The target was a flavoprotein from Bacillota.

Target sequence: MDLLDISPCTGCSLSKLADGATDTSVLMMAKELYRNNKPVIIGIATNDGLGISAKSIGILLSTKNTYFIPFGHDNPIDKPNSLVAKFELTVPAVIEALKNQQIQPVLEKY

Starting minibinder sequence: QRFIFGNYDVEYDNVTEEEAQKVLKKYITELNDPDRDYVLPIFLSEDGKEITMLLEKEDGTFVKIKIIL

In silico complex, binder last:
Amino acid sequence: MDLLDISPCTGCSLSKLADGATDTSVLMMAKELYRNNKPVIIGIATNDGLGISAKSIGILLSTKNTYFIPFGHDNPIDKPNSLVAKFELTVPAVIEALKNQQIQPVLEKY
Amino acid sequence: QRFIFGNYDVEYDNVTEEEAQKVLKKYITELNDPDRDYVLPIFLSEDGKEITMLLEKEDGTFVKIKIIL
Repeated sequence: MDLLDISPCTGCSLSKLADGATDTSVLMMAKELYRNNKPVIIGIATNDGLGISAKSIGILLSTKNTYFIPFGHDNPIDKPNSLVAKFELTVPAVIEALKNQQIQPVLEKY
Repeated sequence: QRFIFGNYDVEYDNVTEEEAQKVLKKYITELNDPDRDYVLPIFLSEDGKEITMLLEKEDGTFVKIKIIL
């Protein structure tokens, strides 16, 4: 396995990844990749991305070997804290992550 | 476009085109479900020209999707 994509990634798994927990099979797979300096890609789909999950996202954005599929608001009026990845950018994000690069822009306009 | 991975050439391993499209539709539906993680193991070919993705079928078995870079 050269890369793991976690898409969607729940708020619970975001928090656990940010804290380095390994209490699920998903988290154990991610730890194995991190141990081998291999990339993990996160596709956000969460209603609390700018709420409780914002701390976890901030930590993961600065975490080595961790890359995000570009994301943004899905409904800034009715769901102001909701963030969703543009999953059509998954393959471009994978290509950049295999080069140890975060695809840009990581924040997509709404 | 039916394939969410843009304009890349895609090959399917040991499945019909209809079966492959069904697996991709299921994957797209699950990408929009915020209540569970979906893990997608990805493999790079030795020559760096292809990636392989394992997508889960409805019966819990996997389809290999090859994307030509």

All structures and binding effects described here came from computation, and none was measured.

The first mutant carried isoleucine in place of Tyr27, in the binder's first helix, and its predicted affinity was lower. The tyrosine had grazed target Asp5, whereas isoleucine grazed Ser7 and Pro8. Binder Ile28 and Tyr38 gained some packing, but Leu31 lost its contacts with target Ser7 and Phe87, and Asp37 its packing on Thr10. The smaller side chain may have changed how the helix sat, and the starting design remained the running best.

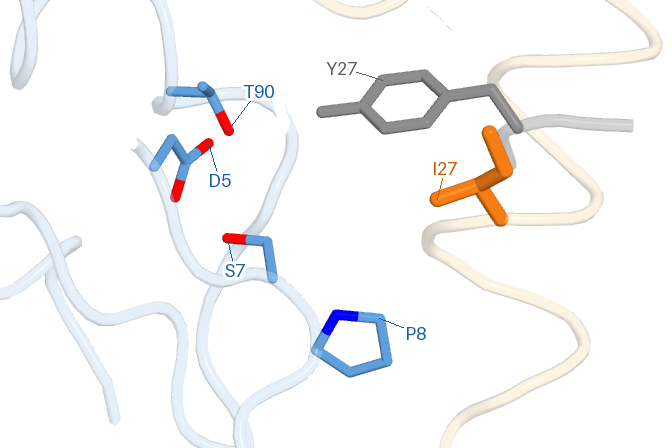
Isoleucine in place of binder Tyr27 near target Asp5, Ser7 and Pro8, with the old side chain gray, the new one orange and target residues blue. Dashes in these pictures mark polar contacts in a single prediction; the text counts only contacts that most of the models share.

With tryptophan in place of Asp37, in a binder loop, predicted affinity fell sharply. The aspartate had hydrogen-bonded to the backbone of target Thr10 and to the side chains of Thr10 and Ser13. A bulky indole cannot accept hydrogen bonds as a carboxylate does, which probably mattered, although the mutant could not be placed reliably on the target.

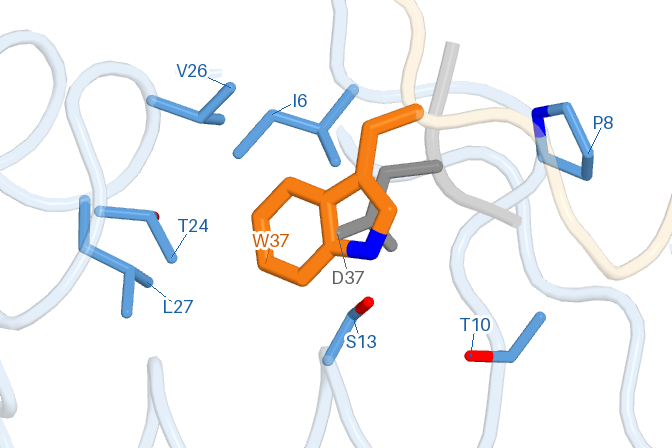
Tryptophan in place of binder Asp37, with target Pro8, Thr10, Ser13 and Val26.

Tyrosine in place of Glu30, in the first helix, made the binder more likely to bind, by the model. The glutamate had only brushed target Pro8, while the tyrosine packed against it, as aromatic rings often do with proline. Binder Tyr27 also gained a hydrogen bond to the backbone of target Ser7, and Val39 a contact with Ile6, so the benefit may have been partly indirect. This mutant became the running best.

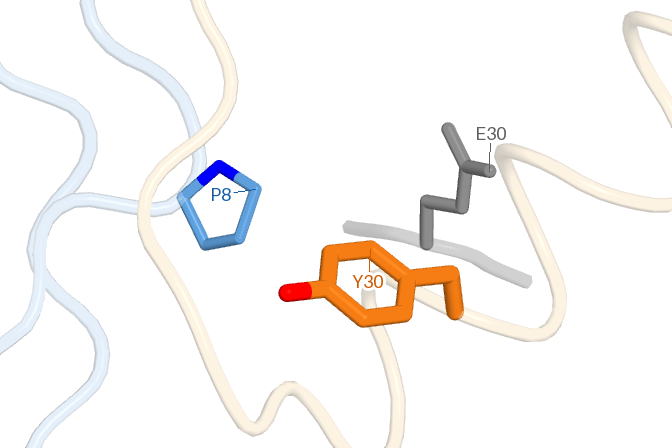
Tyrosine in place of binder Glu30, beside target Pro8.

Isoleucine in place of Leu69, the binder's last residue, left predicted affinity about the same. Either isomer rested on target Ile95, suggesting that this hydrophobic contact was indifferent to branching. The running best kept its leucine.

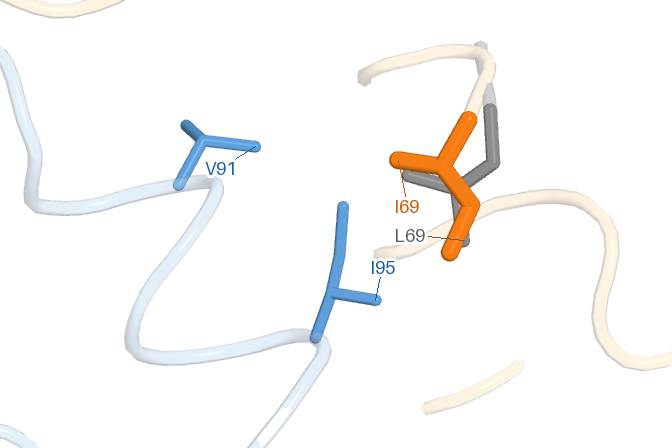
Isoleucine in place of binder Leu69, near target Val91 and Ile95.

The next mutant combined glutamate in place of Tyr30, histidine in place of Arg36, and alanine in place of both Pro41 and Ile42. Its predicted affinity was lower, and it was set aside. Reverting position 30 removed the packing on target Pro8, along with the neighboring contacts that had arrived with the tyrosine. In the binder's second strand, Ala42 kept the backbone pairing with target Asp2 and Leu3 but no longer reached Val94. Ala41 still touched target Met1, and His36, like the arginine, only skimmed Pro8 and Thr10. Lost packing was a plausible cause, but no single mutation could be blamed.

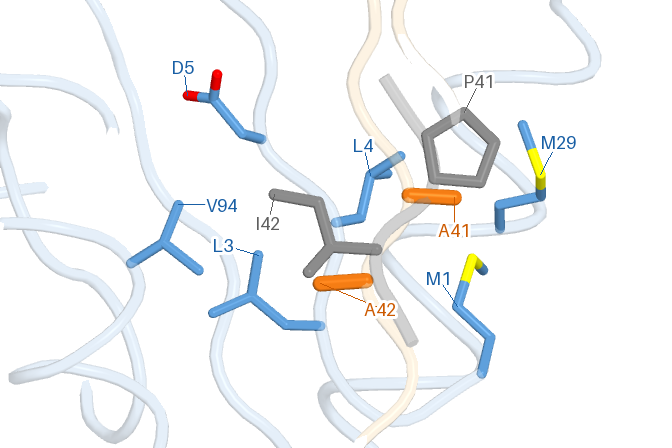
Alanine in place of binder Ile42 and Pro41, with target Met1, Leu3 and Val94.

Arginine in place of Asp37 made the binder far less likely to bind, by the model. The long, positive side chain made only glancing contact with target Ser7, Pro8, Ser13 and Val26, and the hydrogen bonds to Thr10 and Ser13 disappeared. Binder Tyr38 also lost its backbone bond to Pro8, and Tyr27 its bond to Ser7. Together with the tryptophan result, this suggested that the site needed a compact hydrogen-bond acceptor, and Asp37 stayed.

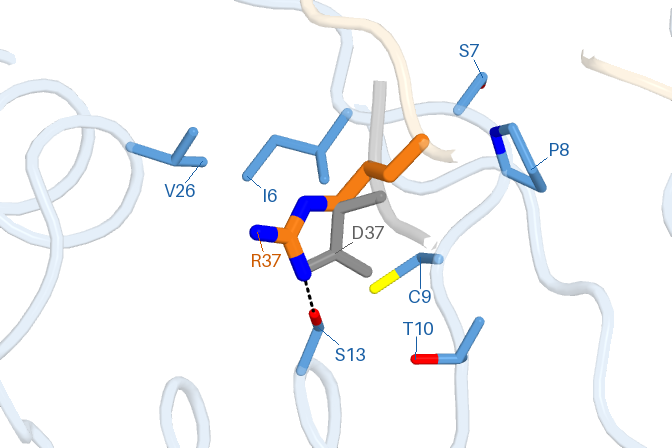
Arginine in place of binder Asp37, among target Ser7, Pro8, Thr10, Ser13 and Val26.

Predicted affinity hardly moved with phenylalanine in place of Val39, in the second strand. Valine had packed against target Leu4, Ile6 and Val26, and the ring exchanged Ile6 for Met29. This hydrophobic patch apparently accommodated extra bulk without rewarding it, so the running best was unchanged.

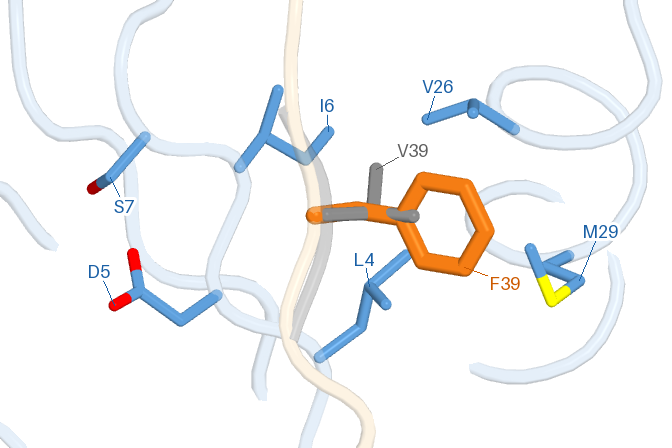
Phenylalanine in place of binder Val39, with target Leu4, Ile6, Val26 and Met29.

Another mutant had asparagine in place of Tyr27, methionine in place of Pro34, valine in place of Phe43 and tyrosine in place of Leu44. Predicted affinity was much lower. In the running best, Tyr27 had bonded to the backbone of target Ser7, Pro34 had rested on Pro8, Phe43 had lain against Met1, and Leu44 had both packed on Asp2 and bonded to it through its backbone. The mutant yielded no dependable binding mode, so the effects could not be separated, and all these mutations were dropped.

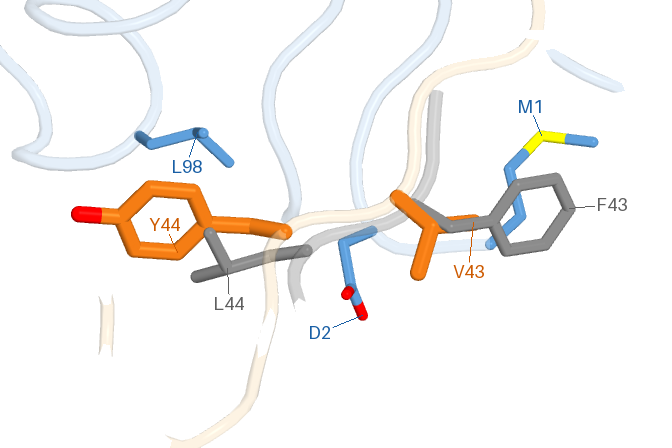
Tyrosine in place of binder Leu44 and valine in place of Phe43, near target Met1, Asp2 and Leu98.

Glycine in place of Pro41 caused a steep fall in predicted affinity. The proline had packed against target Met1 from within the second strand, and with glycine the model found no convincing arrangement of the complex. Glycine both removes the side chain and frees the backbone, and either could have unsettled the strand. The earlier mutant containing Ala41 had kept the Met1 contact and suffered less, consistent with that reading. Proline was retained.

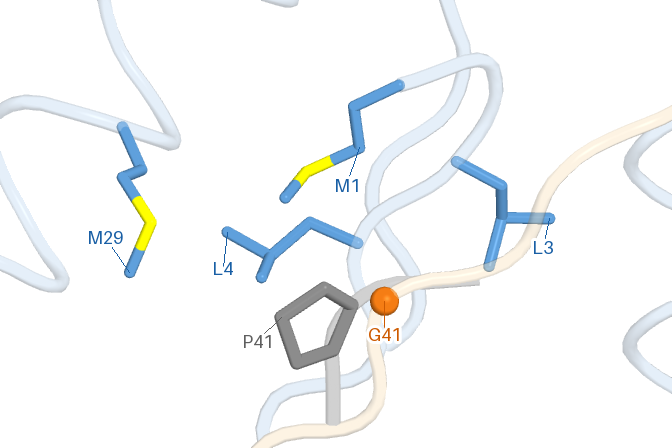
Glycine in place of binder Pro41, near target Met1, Leu3, Leu4 and Met29.

With histidine in place of Phe43, further along that strand, the binder was less likely to bind, by the model. Histidine preserved the packing on target Met1 and added a hydrogen bond to its backbone. The contacts therefore did not explain the decline, and phenylalanine stayed.

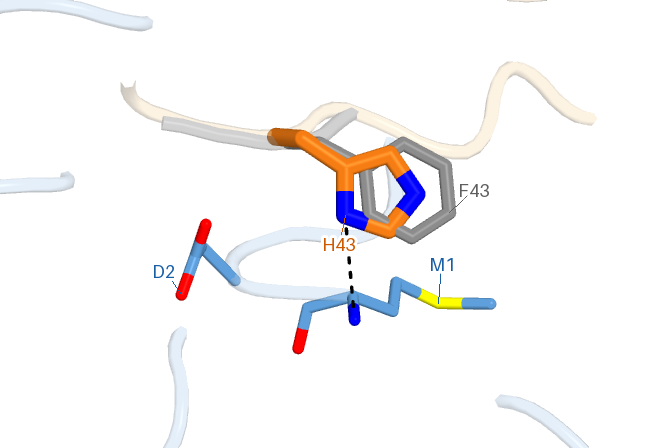
Histidine in place of binder Phe43, beside target Met1 and Asp2.

Lysine in place of Phe43 gave much the same predicted affinity as the running best and was not adopted. It gave up the packing on target Met1 and came only loosely near the oppositely charged Asp2, while binder Leu44 lost its own packing on Asp2. An aromatic contact with Met1 thus seemed dispensable, and the histidine result could not simply be attributed to polarity.

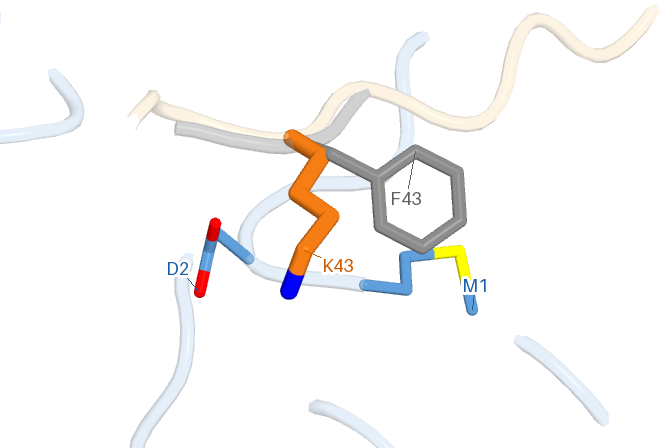
Lysine in place of binder Phe43, beside target Met1 and Asp2.

Leucine in place of Ile67, in the binder's fourth strand, made no appreciable difference to predicted affinity. Both residues packed against target Val91, suggesting another hydrophobic site tolerant of shape. The bond from binder Tyr27 to target Ser7 disappeared without evident cost, and the running best stood.

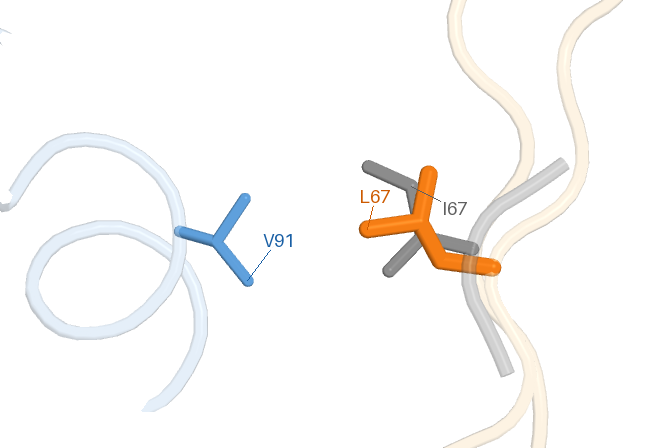
Leucine in place of binder Ile67, against target Val91.

The following mutant brought together methionine in place of Arg2, histidine in place of Arg36, proline in place of Val39 and isoleucine in place of Leu69. Predicted affinity rose, and it became the running best. Position 2 had no lasting contact with the target before or after, position 36 still skimmed Pro8 and Thr10, and position 69 still rested on Ile95. Pro39 kept target Val26 but gave up Leu4 and Ile6, the latter now touched by binder Asp37. Proline might have stiffened the strand, but the contacts offered no clear explanation, and no mutation could take sole credit.

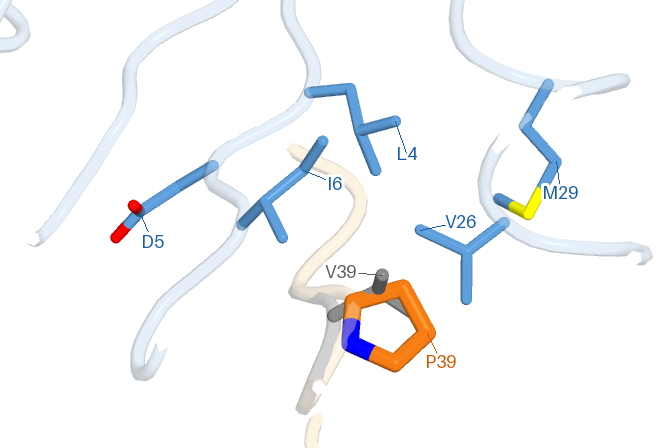
Proline in place of binder Val39, with target Leu4, Ile6, Val26 and Met29.

Alanine in place of Leu40, in the second strand, lowered predicted affinity. The backbone pairing with target Asp5 survived, but the side-chain packing on it was lost, as was the bond from binder Tyr27 to target Ser7. A methyl group was probably too small to cover this spot, and the mutation was discarded.

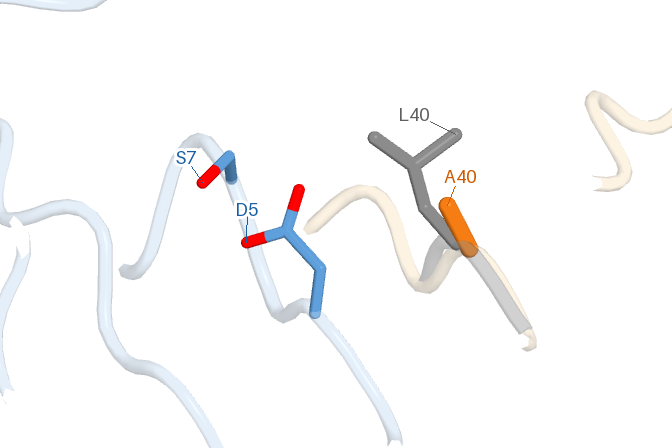
Alanine in place of binder Leu40, near target Asp5 and Ser7.

With valine in place of Leu40, predicted affinity was higher. Valine kept both the backbone pairing and the packing on target Asp5, and its beta-branched shape, well suited to strands, may have steadied the pairing. Nearby, binder Leu31 gained contact with target Ser7 and His36 with Pro8, while Pro34 shifted from Pro8 to Asn47 and Asp37 left Ile6. This mutant became the running best.

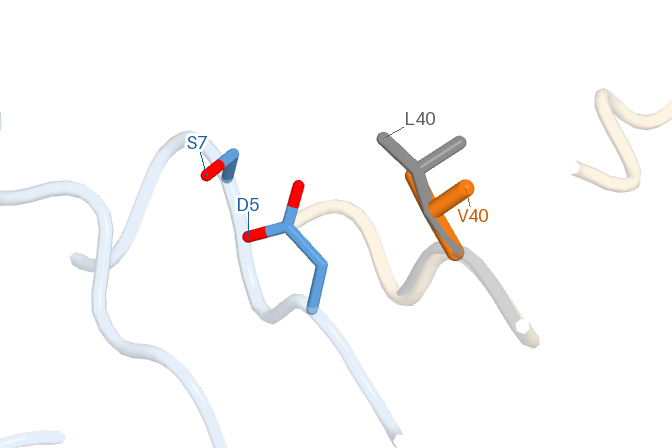
Valine in place of binder Leu40, near target Asp5 and Ser7.

Glutamine in place of Leu31, in the first helix, made the binder less likely to bind, by the model. Leucine had packed against target Ser7 and Phe87, whereas glutamine kept only Phe87. Binder Tyr27 moved its hydrogen bond from Ser7 to Asp5 and Tyr30 regained Pro8, but Pro34 and His36 lost their packing. A polar amide was probably a poorer fit than leucine beside the aromatic ring, and it was not kept.

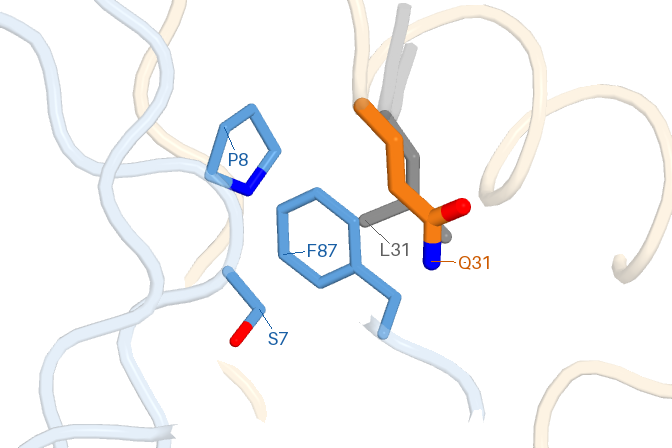
Glutamine in place of binder Leu31, with target Ser7, Pro8 and Phe87.

The best design overall was therefore the Val40 mutant, which also carried Met2, Tyr30, His36, Pro39 and Ile69. Its predicted affinity was far higher than that of the starting design, and its interface was modelled with confidence.

Final sequence: QMFIFGNYDVEYDNVTEEEAQKVLKKYITYLNDPDHDYPVPIFLSEDGKEITMLLEKEDGTFVKIKIII

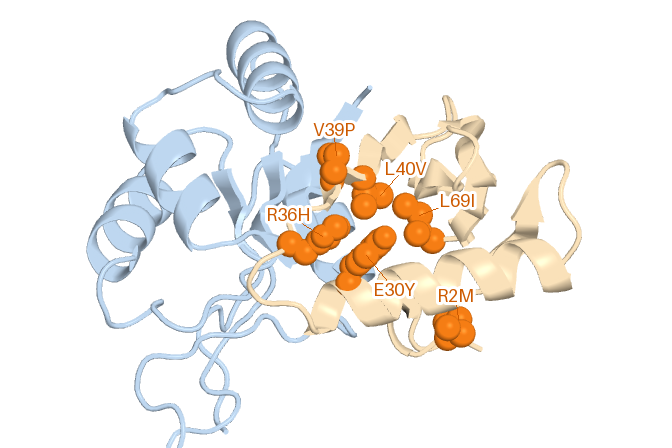
The final complex, with the target pale blue, the binder pale orange and the side chains that differ from the start shown as orange spheres.

Against this target, the predictions favored a binder strand, residues 38 to 44, paired through its backbone with the target stretch from Asp2 to Pro8. The strand was best served by valine at position 40 against Asp5 and proline at 41 against Met1, and it was preceded by an aspartate at 37 bonding to Thr10 and Ser13. From the helix, the model preferred tyrosine at 27 and leucine at 31, near target Ser7 and Phe87, and tyrosine at 30, although its contact with Pro8 did not persist in the final design. Hydrophobic residues at 42, 44, 67 and 69 covered target Val94, Leu98, Val91 and Ile95, respectively, with leucine or isoleucine serving equally at the last two positions. Position 39 accepted varied nonpolar shapes against Val26. The predictions argued against tryptophan or arginine at 37 and glycine at 41 above all, and also against isoleucine at 27, glutamine at 31, alanine at 40 and histidine at 43.